# Residue swaps in an antibody Fv against a Rhizobium transcriptional regulator

The target was a Rhizobium transcriptional regulator with an XRE-family HTH domain.

Target sequence: MSISLSNLDKSNAQPIPPVNAAAVLRTARETIGYSVDDLAVTCGLLVAEIEEVESGEDTDSAKIKRIAAALQLPLTSLGLE

Starting Fv, with heavy (HC) and light (LC) chains each numbered sequentially: VH: QVQLQESGPGLVKPSETLSLTCTVSGFSSTNFEIHWVRQAPGKGLEWLGVIDLKGSSSYNTPFTSRLTISVDTSKNQFSLKLSSVTAADTAVYYCARSNTDDDWHWGQGTLVTVSS VL: EIVLTQSPDFQSVTPKEKVTITCRASQSVLSFLHWYQQKPDQSPKLLIKHVSELQSGIPSRFSGSGSGTDFTLTINSLEAEDAATYYCQQAFAFPFTFGQGTKLEIK

Co-folded model of the target and the binder:
Amino acid sequence: MSISLSNLDKSNAQPIPPVNAAAVLRTARETIGYSVDDLAVTCGLLVAEIEEVESGEDTDSAKIKRIAAALQLPLTSLGLE
Amino acid sequence: QVQLQESGPGLVKPSETLSLTCTVSGFSSTNFEIHWVRQAPGKGLEWLGVIDLKGSSSYNTPFTSRLTISVDTSKNQFSLKLSSVTAADTAVYYCARSNTDDDWHWGQGTLVTVSS
Amino acid sequence: EIVLTQSPDFQSVTPKEKVTITCRASQSVLSFLHWYQQKPDQSPKLLIKHVSELQSGIPSRFSGSGSGTDFTLTINSLEAEDAATYYCQQAFAFPFTFGQGTKLEIK
């Protein structure tokens, strides 16, 4: 799944801007209907840890990768690969 | 080096509350969680729950009504209370530290025997 | 709850032989699979994390492989000191769970 923060129009051959991982993860979670509690169980992180990632307060790439895996998001959509 | 030490009474009577403390030292980061795991004599490992330094916790489902895990950050201490114990709760209880890189460190464990 | 099933439950092994222990998960744990060694009256000792990452101080005769649901711990020339019980652990989803253990003895 690719989440667009803008039109990902490549007709200009511009680099894609860095993605706000916190916003992408929150949107993906809400789109599938998961509460933060549902996600916490699924990815083995505490509720507070997920909240800190989704607020942008915690940018730990290992936590972002765990959440992305649980949401079945490709890491390229987060700018991590 | 990270060191964990469990402490508490070795003998608890049935129907009473098992109470343990885990003291953690030698760490250079505050980004970790403490897990409690137990092992009945001659049996495998059973994960009980986890808590972080902010007090956020998650419990294994069978224990949600009897188990409380807590933290006192002023003493670098984590506590476990298991109420209404029976002989089935006889086990070695471990605290273990992990972080997001899965750097697991275990205490030495403390045997708790539930007997009248 | 993710169930981890180890095989074999018990194995008696001659020194210098290769030992293979398997761990099968009831659903994918991605790469969040760890291996522990436990000797009598000792706490578990982390050998390998994330499937194949050998921990500092662990002899190179230990290795891990696999992905998803099927994982293997290999001891590639058993030493007498390797007699112990071995556990796999998934640390992917709560509740974290362990395999039932594999006890290795020396013939």

All structures and binding outcomes described here were computed rather than measured.

## HC T100I

HC T100, in CDR-H3, hydrogen-bonded to target D60 and rested against target K63. The T100I form was predicted to grip the target less tightly than the starting design, which remained the incumbent. The variant could not be placed reliably. Isoleucine lacks a hydroxyl and may have been too hydrophobic for these charged neighbours.

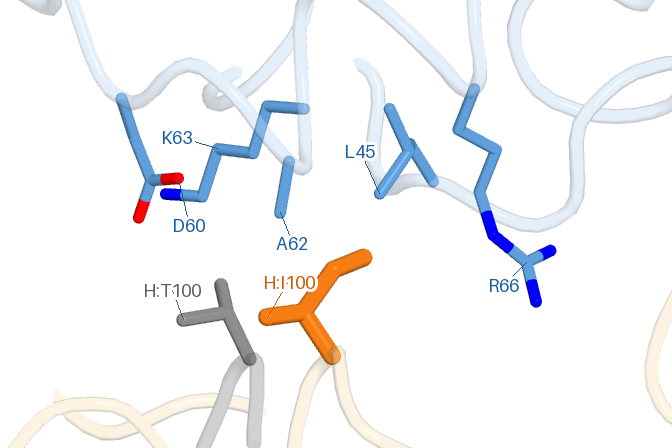
HC T100I, with the old side chain in gray, the new one in orange and target L45, D60, A62, K63 and R66 in blue. These views use one predicted model apiece and draw its polar contacts as dashes; the text counts only contacts that most of the models share.

## LC F92M

The backbone of LC F92, in CDR-L3, hydrogen-bonded to target R66 and the backbone of target G44. In the prediction, F92M likely favored complex formation, and the variant became the incumbent. Methionine kept the same bonds, so the contacts did not explain the gain. A flexible side chain may have been easier to accommodate than a rigid ring.

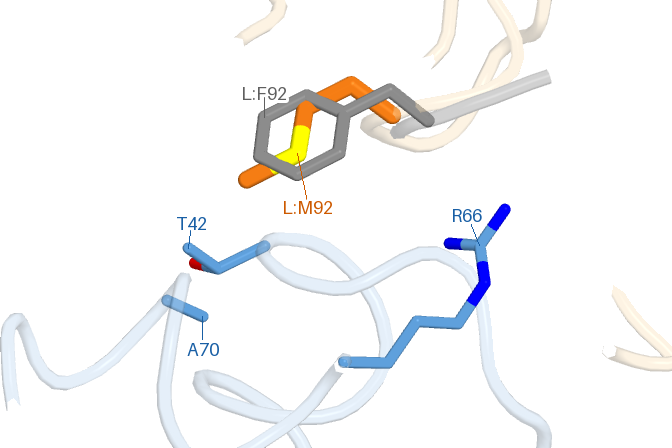
LC F92M with target T42, R66 and A70.

## HC D52W

HC D52, in CDR-H2, lay against target L46. Model output for D52W indicated severely impaired binding, and the swap was dropped. No dependable arrangement of the complex emerged. The indole may have been too large, or the site may have needed a polar group.

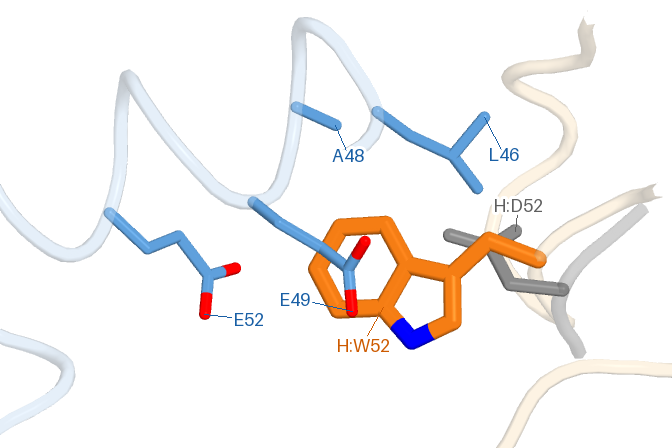
HC D52W with target L46, A48, E49 and E52.

## HC D52V

The same aspartate beside target L46 was next replaced by valine. Per the model, D52V probably lowered affinity sharply, leaving the incumbent in place. Its contacts were also uncertain. Since valine is small, bulk alone could not account for both results, which suggested that aspartate's polarity or shape mattered despite its hydrophobic neighbour.

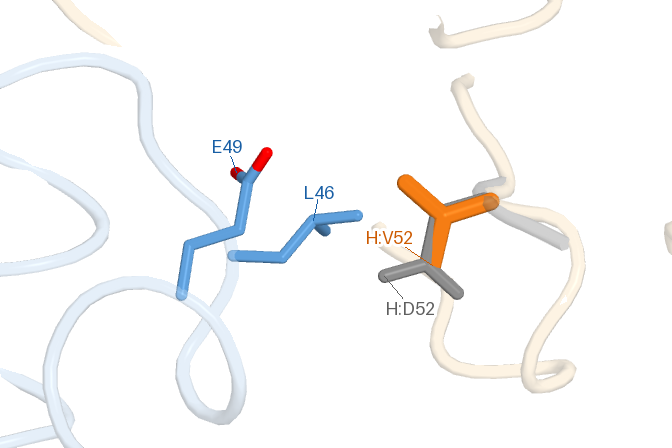
HC D52V laid onto the incumbent's pose, with target L46 and E49.

## HC K54N

HC K54, in CDR-H2, formed a salt bridge with target E52. The K54N form was expected to hold the target less tightly and was set aside. Its binding geometry was unresolved, but a short, neutral asparagine cannot form that charge pair, which plausibly explained the loss.

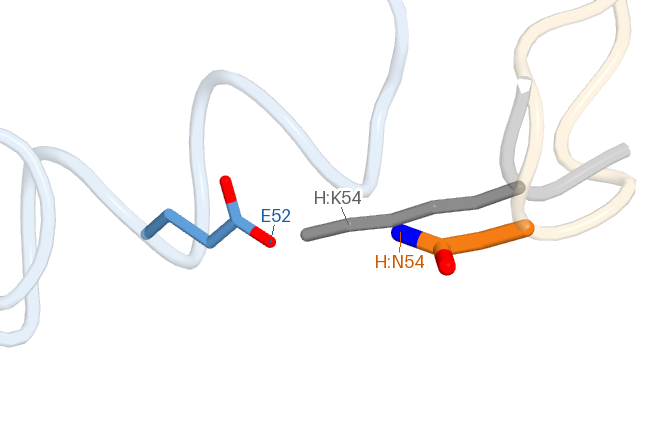
HC K54N with target E52.

## HC D101W

HC D101, in CDR-H3, only grazed target A62. As modelled, D101W likely disfavored complex formation strongly, and it was not kept. No trustworthy structure resulted, and the faint original contact did not explain so large an effect. Tryptophan may have crowded the interface or disturbed the loop's shape.

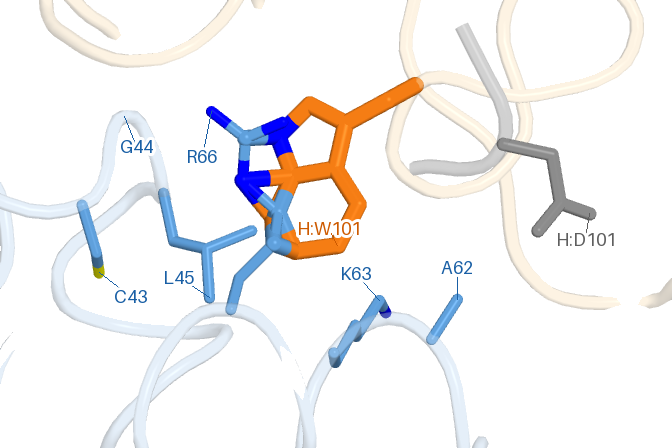
HC D101W with target C43, G44, L45, A62, K63 and R66.

## HC S58G

HC S58, in CDR-H2, made marginal contact with target L46. The model reported impaired binding for S58G, so serine stayed. The variant's position on the target was uncertain. Glycine gives a backbone more freedom and may have loosened the segment facing target L46.

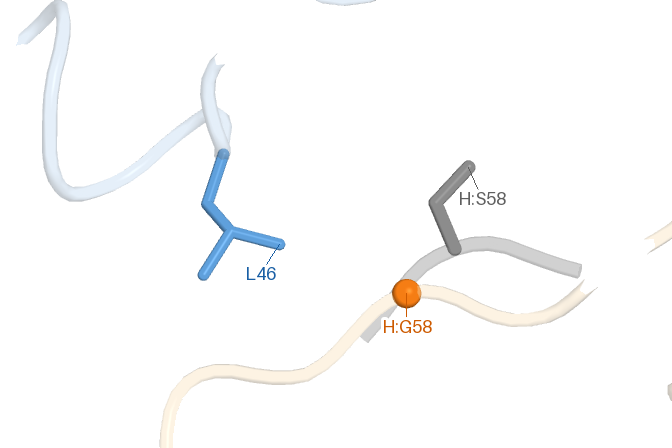
HC S58G with target L46.

## LC F94G

LC F94, in CDR-L3, nestled against target V41, G44 and L45 and shared a backbone hydrogen bond with that valine. According to the model, F94G probably caused a large drop in affinity, and the incumbent stood. The new contacts could not be assigned. Removing the ring presumably sacrificed hydrophobic packing and made the hydrogen-bonding backbone more mobile.

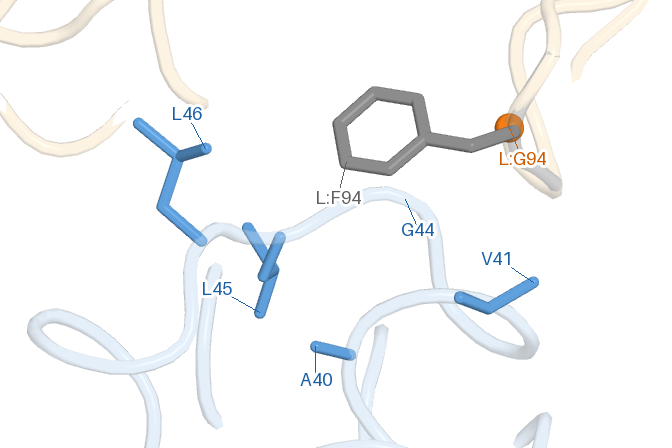
LC F94G laid onto the incumbent's pose, with target A40, V41, G44, L45 and L46.

## LC A91D

LC A91, in CDR-L3, hydrogen-bonded through its backbone to target R66. The A91D form had a weaker predicted grip and was discarded. No reliable binding mode was found. Although aspartate can pair with arginine, a carboxylate here may have shed water without reaching a suitable geometry for a salt bridge.

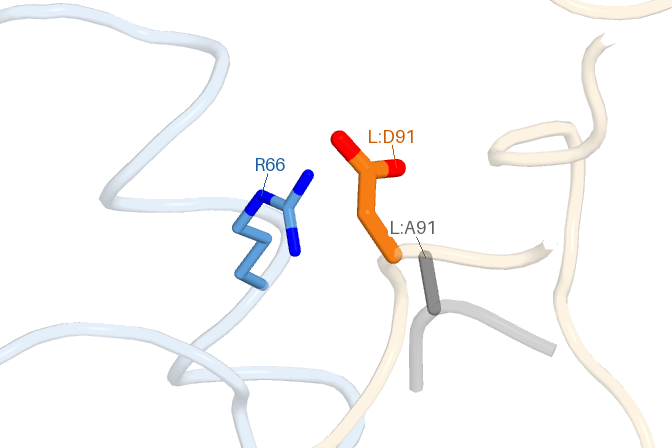
LC A91D with target R66.

## LC F32Y

LC F32, in CDR-L1, leaned against target R66. The calculation indicated that F32Y likely favored complex formation, and it joined LC F92M in the incumbent. Tyrosine lay against the same arginine, with no new contact to explain the gain. Its hydroxyl may have suited the polar surroundings while the ring preserved the packing.

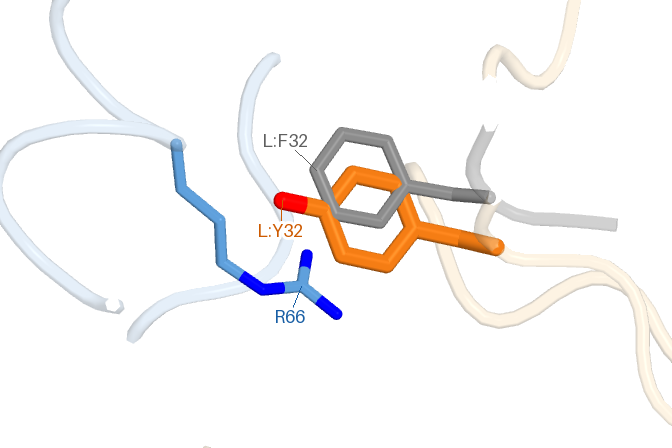
LC F32Y with target R66.

## HC E33H

HC E33, in CDR-H1, sat close to target E49, which was also negatively charged. Model output for E33H showed greatly improved binding, and the swap was carried forward with both LC swaps. Histidine hydrogen-bonded to target E49 and packed against it and target L45. The gain probably came from replacing charge repulsion with a complementary partner.

Elsewhere, LC A93 gained contact with target T42, and HC T100 traded its hydrogen bond to target D60 for packing. HC D52 now lay near the like charge of target E49, a possible cost that was apparently outweighed.

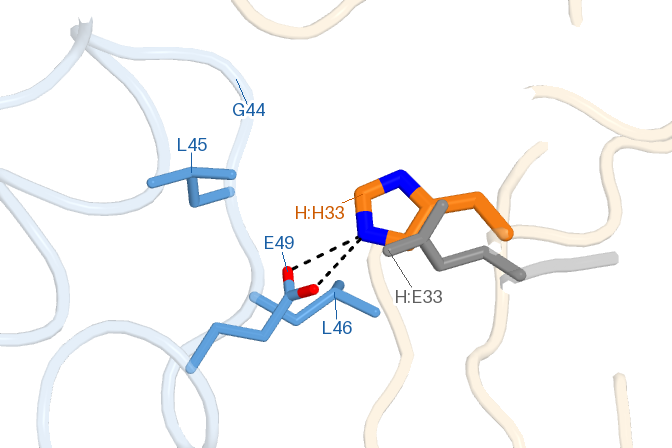
HC E33H with target G44, L45, L46 and E49.

## HC S56W

HC S56, in CDR-H2, rested on target L46. Per the model, S56W probably lowered affinity, and serine was retained. Tryptophan reached across target L46, V47 and A48, so broader contact was not enough. Fitting the large ring may have cost more than the extra packing returned.

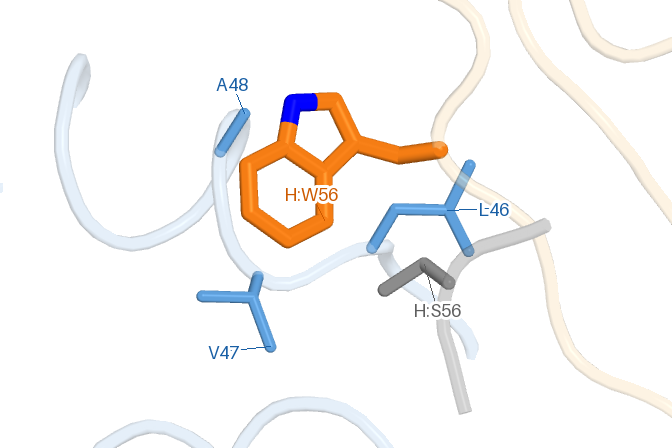
HC S56W with target L46, V47 and A48.

## LC M92S

LC M92, introduced earlier in CDR-L3, made backbone hydrogen bonds to target G44 and R66. The M92S form was predicted to grip about as tightly as the incumbent, which kept methionine. Serine preserved those bonds. This suggested that the earlier gain owed more to removing phenylalanine than to any special property of methionine.

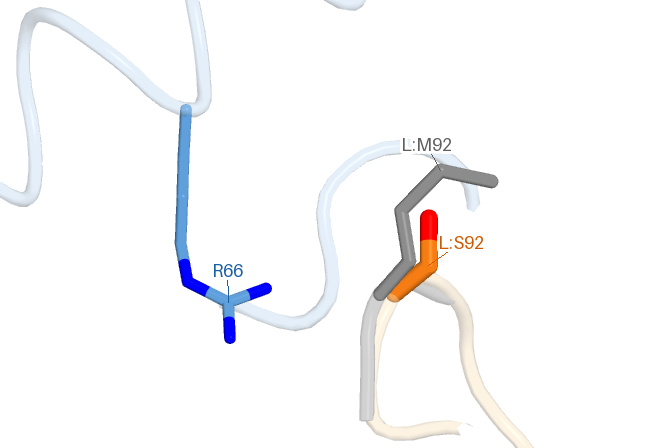
LC M92S with target R66.

## LC F96N

LC F96, in CDR-L3, lay against target G44. As computed, F96N likely left complex formation essentially unaffected, and it was not adopted. Asparagine made no persistent target contact, and LC A93 lost its packing with target T42. These contacts therefore seemed to contribute little.

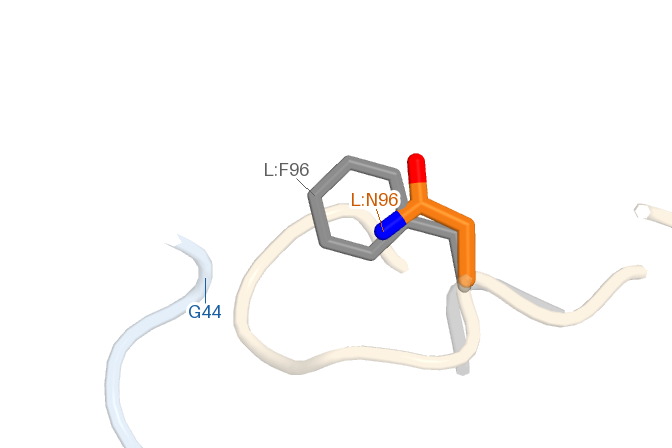
LC F96N with target G44.

## HC N31H

HC N31, in CDR-H1, hydrogen-bonded to target K63. The model returned roughly unaltered binding for N31H, and the incumbent was unchanged. Histidine kept the bond, probably because a ring nitrogen can accept a hydrogen bond from lysine much as asparagine's oxygen does.

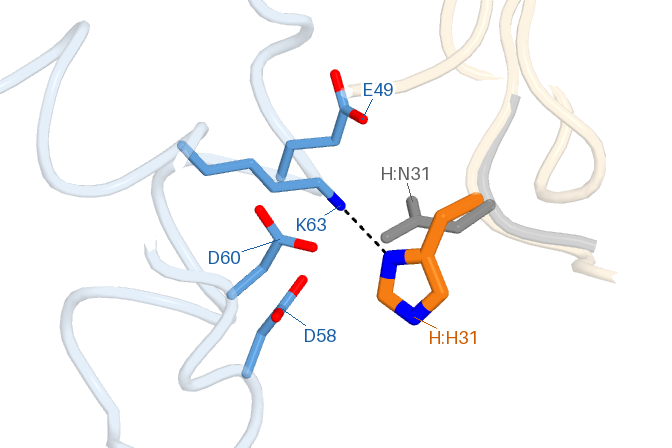
HC N31H with target E49, D58, D60 and K63.

## HC V50M

HC V50, in CDR-H2, just brushed target L46. By the model's estimate, V50M probably did not alter affinity appreciably, so valine stayed. Methionine packed against target L46, while LC F94 lost that contact and gained one with target A40. Packing appeared to have been redistributed without net benefit.

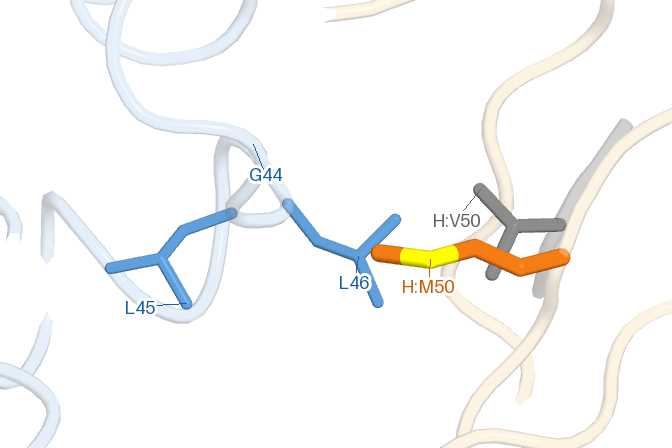
HC V50M with target G44, L45 and L46.

## The resulting design

The best design was HC E33H + LC F32Y + LC F92M, which was predicted to bind far better than the starting Fv through a confidently modelled interface.

Final sequence: VH: QVQLQESGPGLVKPSETLSLTCTVSGFSSTNFHIHWVRQAPGKGLEWLGVIDLKGSSSYNTPFTSRLTISVDTSKNQFSLKLSSVTAADTAVYYCARSNTDDDWHWGQGTLVTVSS VL: EIVLTQSPDFQSVTPKEKVTITCRASQSVLSYLHWYQQKPDQSPKLLIKHVSELQSGIPSRFSGSGSGTDFTLTINSLEAEDAATYYCQQAMAFPFTFGQGTKLEIK

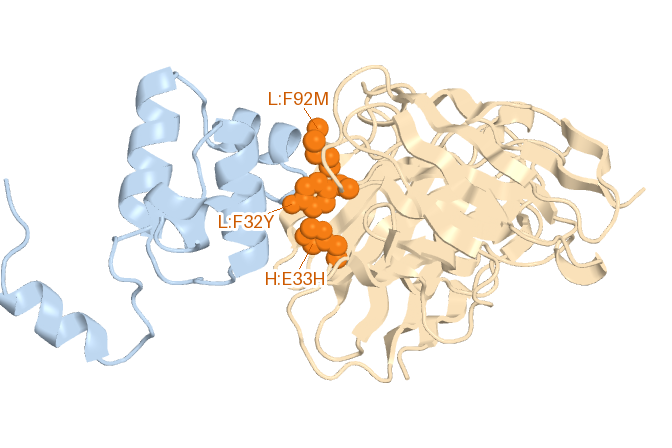
The whole final complex, with the target in pale blue, the binder in pale orange and the side chains of HC E33H + LC F32Y + LC F92M as orange spheres.

## What this target wants from a binder

At the acidic patch formed by target E49 and E52, the predictions favored complementary partners: a hydrogen-bonding histidine in place of glutamate at HC 33, and a positive lysine at HC 54. Along target V41 to L46, they favored keeping the aromatic ring of LC F94. Around target R66, which formed a salt bridge with HC D102, they preferred tyrosine at LC 32 and alanine over aspartate at LC 91. LC 92 bonded through its backbone and accepted methionine or serine in place of phenylalanine. Beside target D60 and K63, polar threonine was preferred to isoleucine at HC 100.

The predictions argued against hydrophobic replacements for HC D52, tryptophan at HC 56 or HC 101, and glycine at HC 58 or LC 94. HC 31, HC 50 and LC 96 each tolerated the one swap tried. Overall, predicted binding gained most from replacing a repelling charge with a hydrogen-bonding partner, and did not gain from simply adding bulk.